# Supplementary Note: Binder Changes at the Acidic Loop of Peptide-Methionine (R)-S-Oxide Reductase

The most distinctive feature of this site is a glutamate in the middle of three consecutive acidic residues, on a loop that the binder covers with both of its chains. The target is peptide-methionine (R)-S-oxide reductase, an enzyme that repairs oxidized methionine. The binder is an antibody Fv with a heavy chain (HC) and a light chain (LC), each numbered sequentially from its first residue.

Target sequence: MSETDERDPSELTDEEWRERLSEEEYRVLRESGTEAKFSGEYVDHHPDDGEYRCRACGTVLFEAETKYESGCGWPAFYAAEEDSVTTTIDTSHGMRRTEVRCANCDSHLGHVFDDGPEPTGKRFCINSVAMEYDEE

Starting design: VH: QVQLQQPGSELVRPGASVKLSCKASGYENPYSAIHWVKQRPGQGLEWIGNILIVYGLPNYNEKFKRKATLTVDTSSNTAYMELSSLTSEDSAVYFCTVSRLDYWGQGTSVTVSS VL: DVVMTQTPLSLPVSLGDQASISCRSSQSVRNSFSNTNLHWYLQKPGQSPKLLIYKVSNRASGVPDRFSGSGSGTDFTLKISRVEAEDLGVYFCSQRVKKKITFGGGTKLEIK

The central glutamate is the target's E82, flanked by E81 and D83. In the starting design, HC H35, N50 and S99 hydrogen-bonded to E82, and LC R96 formed a salt bridge with it. Nearby, HC Y31 packed on the target's V85, T87 and F124, while HC Y55 packed on A79, T120, K122 and F124. All structures and outcomes here are computed, not measured: each effect was judged from the interface score that a structure prediction model gave the complex. The starting design was the first parent, and a mutant replaced the parent only if it was predicted to bind better.

## The acidic loop and the heavy-chain tyrosines

The first mutant carried four HC changes: N to L at position 29, Y to D at 31, H to Y at 35 and Y to R at 55. Together they were predicted to impair binding severely, and the parent was kept. In the parent, N29 and Y55 hydrogen-bonded to the target backbone at V85 and A80, and H35 bonded to E82. The mutant had no reliable modelled placement, so its new contacts could not be read. Loss of both tyrosine rings is a likely contributor, since each had packed on the target.

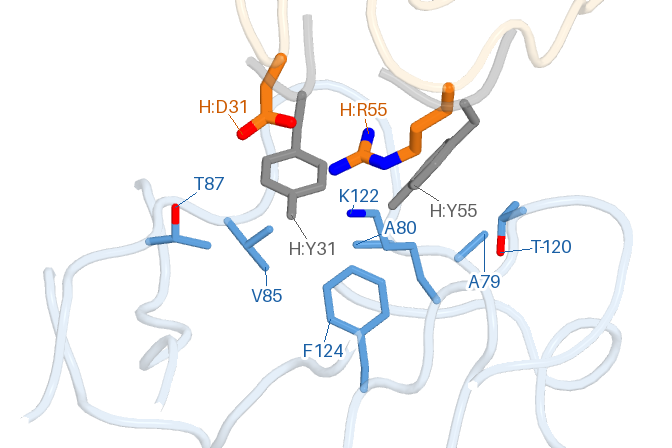
Y to R at HC position 55 and Y to D at HC position 31, laid onto the earlier design's pose, with the old side chains in gray, the new ones in orange and target residues including A80, V85 and F124 in blue. Throughout, dashed lines are the polar contacts of just the one model drawn; the text counts only contacts that most of the models share.

The next mutant combined S to A at HC position 32, Y to F at HC 55, F to P at LC 33 and K to R at LC 99. Binding was again predicted to be severely impaired, so the parent stayed. A32 could not replace the hydrogen bond from S32 to the target's D83. F55 still packed on A79, T120 and F124 but lost the bond to the A80 backbone, as expected without a hydroxyl. LC R99 kept the salt bridges to E63 and E81. The whole binder also shifted, so the loss cannot be assigned to one change.

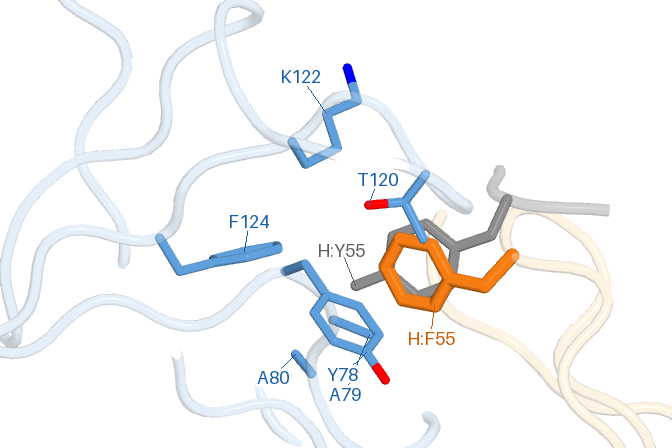
Y to F at HC position 55, with target residues A79, A80, T120, K122 and F124.

Another mutant joined Y to T at HC 31, Y to W at HC 55, S to K at HC 99 and R to P at LC 96. It was predicted to impair binding severely, and was not carried forward. S99 had hydrogen-bonded to E82 and D83, and LC R96 had paired its positive charge with E82. The model gave no dependable arrangement for the replacements. Proline at LC 96 removed a charge suited to the glutamate, which may have contributed; tryptophan at HC 55 kept an aromatic ring but was larger and had no hydroxyl.

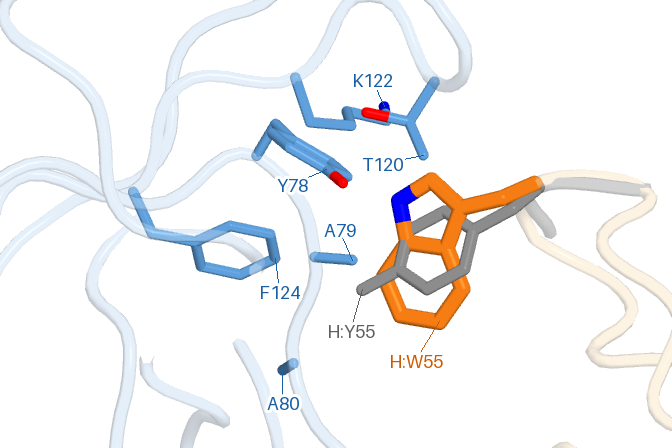
Y to W at HC position 55, laid onto the earlier design's pose, with target residues A79, A80, T120, K122 and F124.

In the mutant with Y to F at HC 55, S to N at HC 99 and F to G at LC 33, predicted binding fell severely, and the parent was retained. The parent's LC F33 packed on the target's S2, a contact that glycine, with no side chain, could not make. No trustworthy pose emerged, and the contributions of the three changes remain entangled.

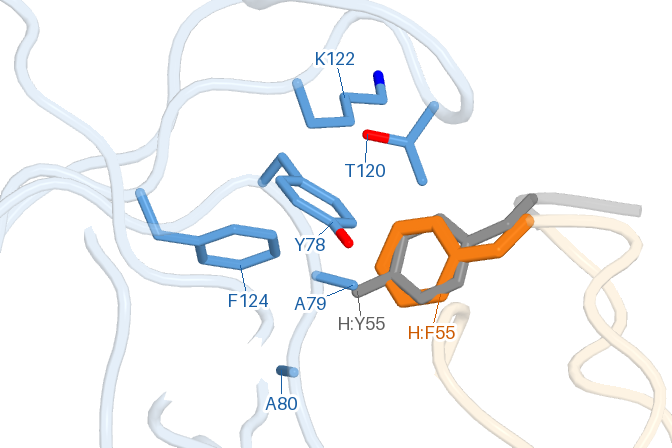
Y to F at HC position 55, with target residues A79, A80, T120, K122 and F124.

Four HC changes came next: Y to A at 31, L to K at 52, Y to L at 55 and S to N at 99. The result was a predicted severe impairment, which left the parent in place. L52 had packed on E82, where a lysine might have been expected to suit the negative charge. Any such benefit did not rescue a mutant that also lost both tyrosine rings, and its binding arrangement was too uncertain to interpret further.

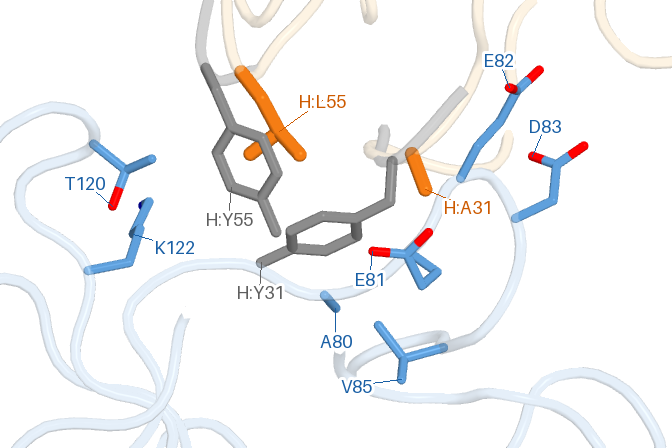
Y to L at HC position 55 and Y to A at HC position 31, laid onto the earlier design's pose, with target residues including A80, D83, V85 and K122.

A mutant with Y to V at HC 31, Y to F at HC 55 and K to L at LC 98 was also predicted to impair binding severely, and the parent did not change. LC K98 had made only slight contact with the target's E136. Valine is greasy like part of tyrosine but lacks the ring that had covered V85, T87 and F124, a plausible reason for part of the loss. The modelled pose was too unsure to show more.

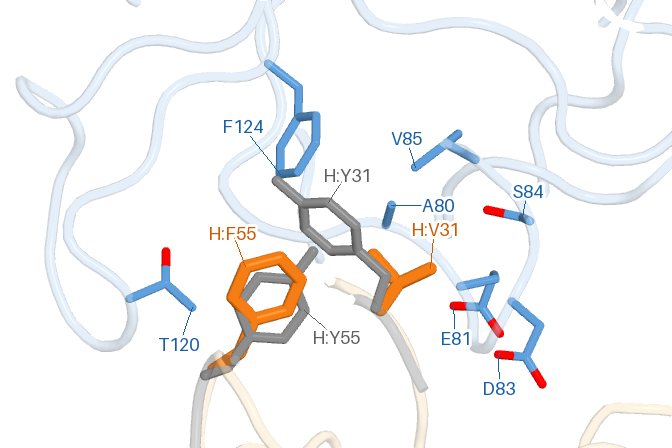
Y to F at HC position 55 and Y to V at HC position 31, with target residues including A80, D83, V85 and F124.

With HC 55 left as tyrosine, the following mutant took Y to R at HC 31, H to S at HC 35 and F to M at LC 33. Binding was predicted to be severely impaired, and the parent remained. Arginine at HC 31 brought a positive charge close to D83, but it gave up the aromatic ring. Serine was also much smaller than the histidine that had bonded to E82. Without a confident placement, these losses could not be ranked.

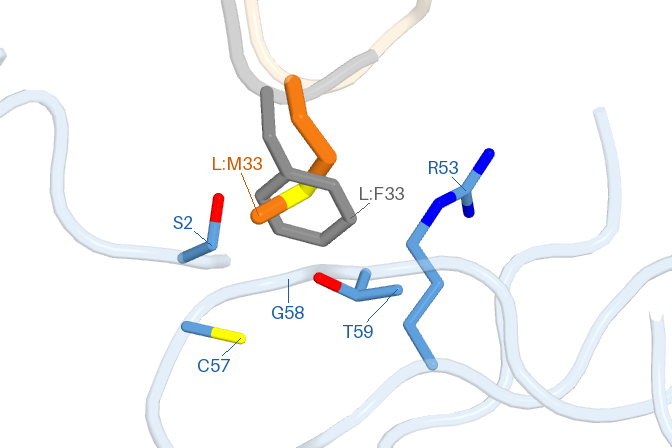
F to M at LC position 33, laid onto the earlier design's pose, with target residues S2, R53, C57, G58 and T59.

The mutant after that had Y to Q at HC 55, R to E at HC 100 and F to M at LC 33. It, too, was predicted to impair binding severely and was set aside. Q55 kept the hydrogen bond to the A80 backbone and the packing on A79, but lost contact with T120, K122 and F124. E100 made no lasting contact, whereas R100 had lightly touched D83. An acid beside an acidic loop would be expected to be repelled. HC N29 and S99 also lost hydrogen bonds, to the V85 backbone and D83.

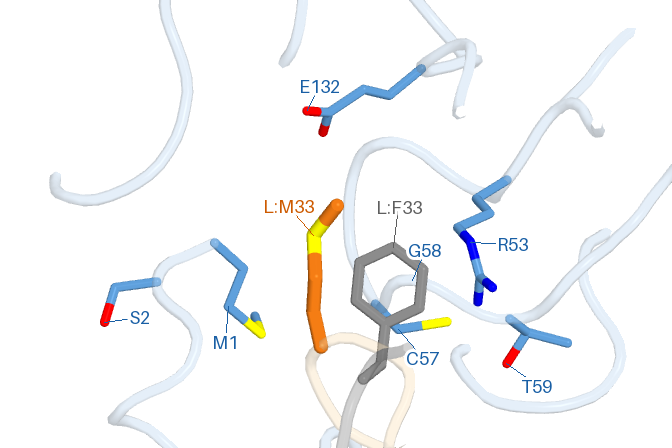
F to M at LC position 33, with target residues including M1, S2, R53, C57 and T59.

## The third loops of both chains beside the glutamates

The next mutant exchanged R for K at HC 100, R for Y at LC 96 and K for R at LC 99. It was predicted to improve binding and became the new parent. K100 packed on E82 and its backbone hydrogen-bonded there, while LC R99 formed salt bridges with E65 and E81 instead of E63 and E81. In exchange, LC Y96 only lightly touched E82, and HC N50 and S99 lost their bonds to it. Positive side chains against this acidic surface fit the gain, but the three changes were not separated.

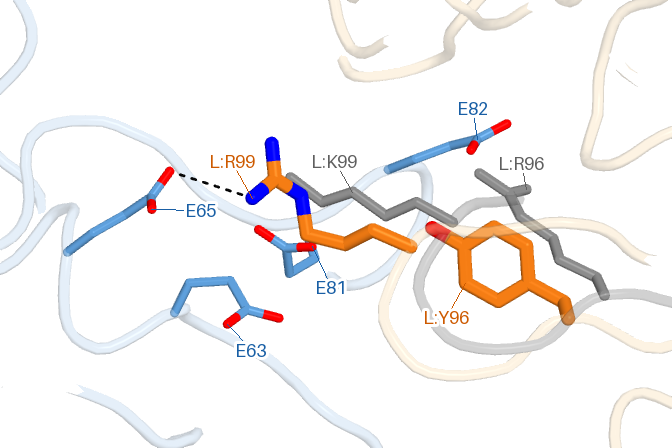
K to R at LC position 99 and R to Y at LC position 96, with target residues E63, E65, E81 and E82.

## The first light-chain loop and the target's cysteine loop

In the new parent, LC F33 packed on a wider patch that included the target's P9, W17 and C57. The next mutant had Y to F at HC 31, F to N at LC 33 and K to R at LC 98. It was predicted to leave binding essentially unchanged, so the parent was kept. F31 preserved every contact of Y31, which suggests that the hydroxyl mattered little. N33 gave up most of the phenylalanine's packing, while R98 gained salt bridges with D49, E51 and E63; these effects may have offset each other.

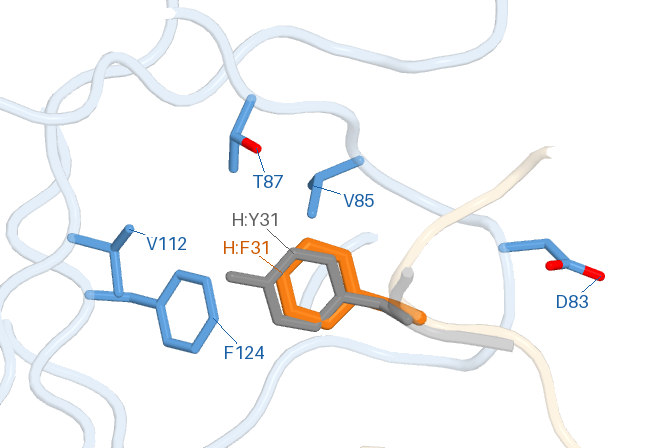
Y to F at HC position 31, with target residues D83, V85, T87, V112 and F124.

A related mutant kept Y to F at HC 31 and K to R at LC 98 but put Y at LC 33 in place of F. Predicted binding was again about level with the parent, which stayed. Y33 packed on P9, R20, A56 and C57 and hydrogen-bonded to the A56 backbone. R98 made the same new salt bridges and kept the bond to the E136 backbone. The contacts do not explain why these additions brought no gain.

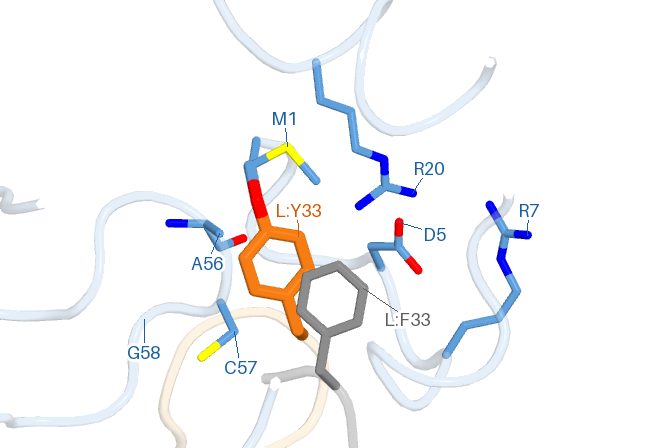
F to Y at LC position 33, with target residues including D5, R20, A56 and C57.

The mutant with N to S at HC 29, S to E at LC 34 and N to D at LC 35 was predicted to impair binding severely, leaving the parent in place. S34 had hydrogen-bonded to the E6 backbone, and N35 had bonded to T59 and packed on N104; their acidic replacements held no stable contact. Two added negative charges near the target's D5 and E6 may have been unfavorable. HC S29 also barely reached D83 and V85.

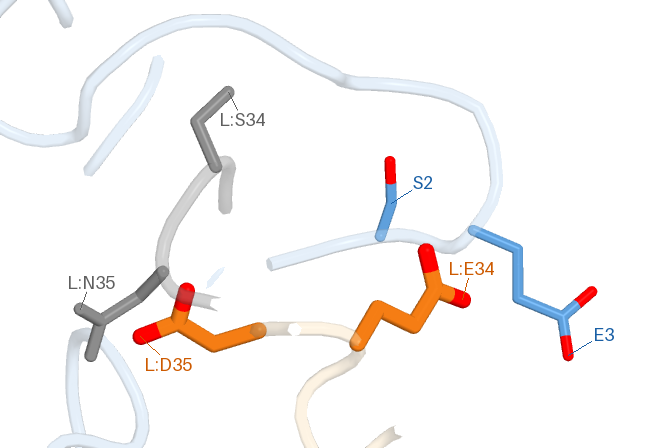
S to E at LC position 34 and N to D at LC position 35, with the old binder laid onto the new pose and target residues S2 and E3.

Next came N to D at HC 29, K to Y at HC 100 and S to R at LC 34. This mutant was predicted to impair binding severely, and the parent held. D29 put an acid where asparagine had packed on D83, and Y100 removed the positive charge near E82, both unfavorable on simple charge grounds. No reliable pose was available to test this, or to show what R34 did.

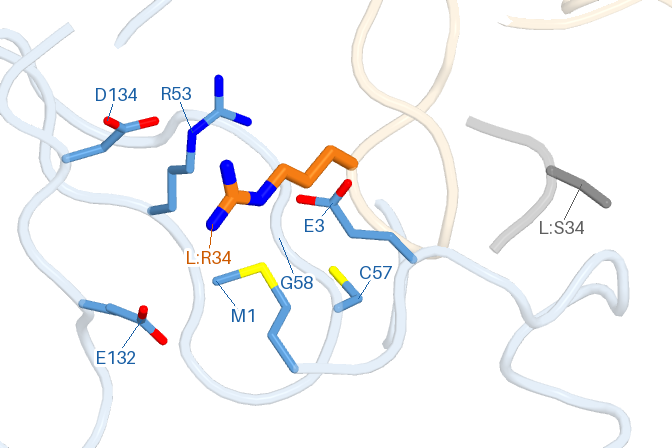
S to R at LC position 34, laid onto the earlier design's pose, with target residues including E3, R53, C57 and D134.

The mutant with S to K at HC 32, K to R at HC 100, N to S at LC 35 and Y to W at LC 96 was likewise predicted to impair binding severely and was dropped. Its contacts looked favorable: K32 and R100 formed salt bridges with D83, W96 packed on E82, and S35 hydrogen-bonded to the C57 backbone. Yet K100's contacts with E82 and N35's with T59 and N104 were gone. The contacts alone do not account for so large a loss.

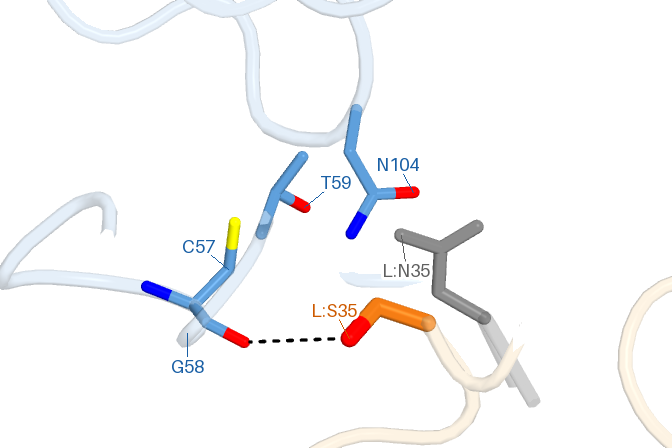
N to S at LC position 35, with target residues C57, G58, T59 and N104.

The following mutant had L to M at HC 52, N to Y at LC 31, S to N at LC 32 and F to N at LC 33. It was predicted to improve binding and became the parent. M52 still packed on E82. Y31, where N31 had made no steady contact, packed on T59 and V60, and its backbone hydrogen-bonded to R53. N32 bonded to T59 and packed on G58, and N33 bonded to the C57 backbone. A better polar match to this loop may outweigh F33's lost packing, although no change was tested alone.

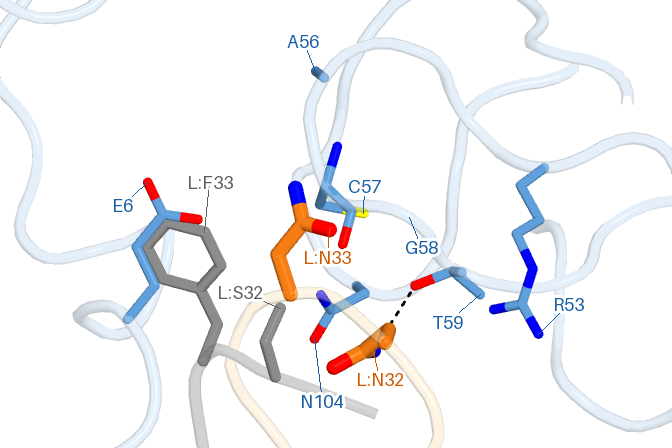
F to N at LC position 33 and S to N at LC position 32, with the old binder laid onto the new pose and target residues including R53, C57, G58 and T59.

From this parent, a mutant took Y to V at HC 31, A to M at HC 33, N to Y at LC 32 and S to R at LC 34. It was predicted to impair binding severely, so the parent stood. A33 had packed on E82 and LC S34 on E6, and both received much larger side chains. Crowding is possible, as is the loss of the HC 31 ring, but the uncertain pose could not distinguish them.

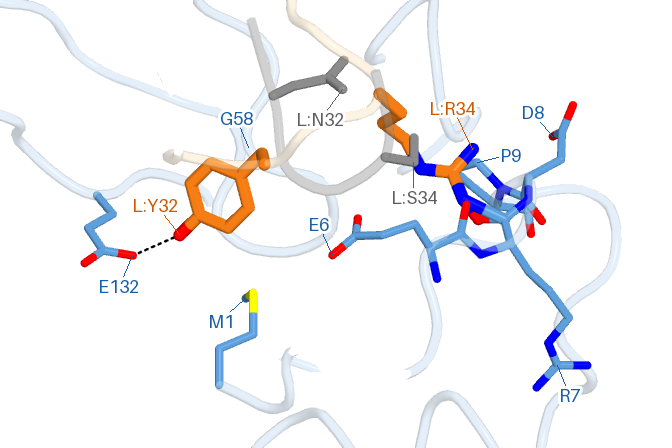
N to Y at LC position 32 and S to R at LC position 34, with target residues including E6, D8, P9 and G58.

A mutant confined to the light chain carried R to K at 30, N to F at 32 and S to V at 34. It was predicted to impair binding, though less drastically than many others, and the parent was kept. F32 lost the hydrogen bond to T59 and only grazed R53 and G58, and V34 no longer packed on E6. The neighboring Y31 also lost its contacts with R53, T59 and V60. Replacing polar side chains with greasy ones probably suited this loop poorly.

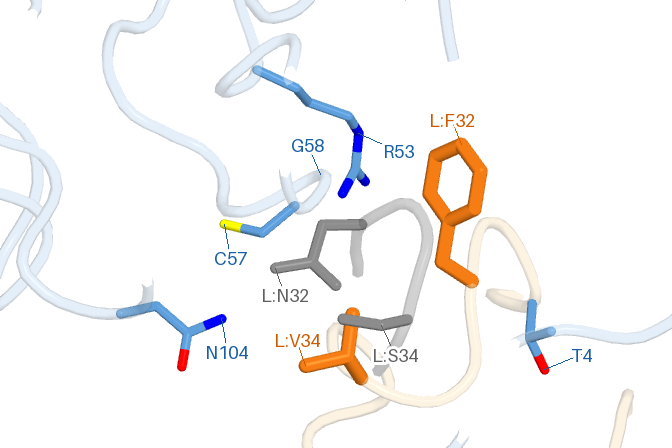
N to F at LC position 32 and S to V at LC position 34, with the old binder laid onto the new pose and target residues T4, R53, C57, G58 and N104.

## The complete interface

The overall best was therefore the mutant that introduced M52 in HC and Y31, N32 and N33 in LC, on top of the earlier K100 in HC and Y96 and R99 in LC. It was predicted to bind far better than the starting design, with a confident modelled interface.

Final design: VH: QVQLQQPGSELVRPGASVKLSCKASGYENPYSAIHWVKQRPGQGLEWIGNIMIVYGLPNYNEKFKRKATLTVDTSSNTAYMELSSLTSEDSAVYFCTVSKLDYWGQGTSVTVSS VL: DVVMTQTPLSLPVSLGDQASISCRSSQSVRYNNSNTNLHWYLQKPGQSPKLLIYKVSNRASGVPDRFSGSGSGTDFTLKISRVEAEDLGVYFCSQYVKRKITFGGGTKLEIK

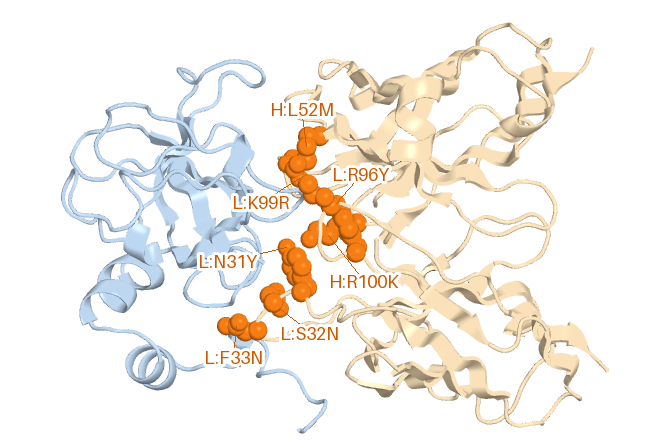
The whole final complex, with the target in pale blue, the binder in pale orange and the side chains that differ from the start as orange spheres.

## What this target wants from a binder

The predictions favor an aromatic residue at HC 31 to cover the target's V85, T87 and F124. Phenylalanine served as well as tyrosine, while D, T, A, V and R all appeared in severely impaired mutants. At HC 55 they favor tyrosine, which combines a ring with a hydrogen bond to the A80 backbone. Every replacement there coincided with a severe loss, but always alongside other changes.

Around E81, E82 and D83, small polar or positive side chains fit best: N29, S32, H35 and K100 in HC, and R99 in LC. Acids there are best avoided. Positive charge was no guarantee, however, since K32 and R100 formed salt bridges in a mutant that fared badly. HC 52 tolerated methionine against E82, and LC 96 did well as tyrosine.

Along the target's loop from C57 to V60, the predictions favor Y31, N32 and N33 in LC, a ring followed by polar side chains. Large aromatics at LC 32 and any tested replacement of S34 accompanied losses. Because nearly all changes were made in groups, these are preferences to test one at a time, not settled rules.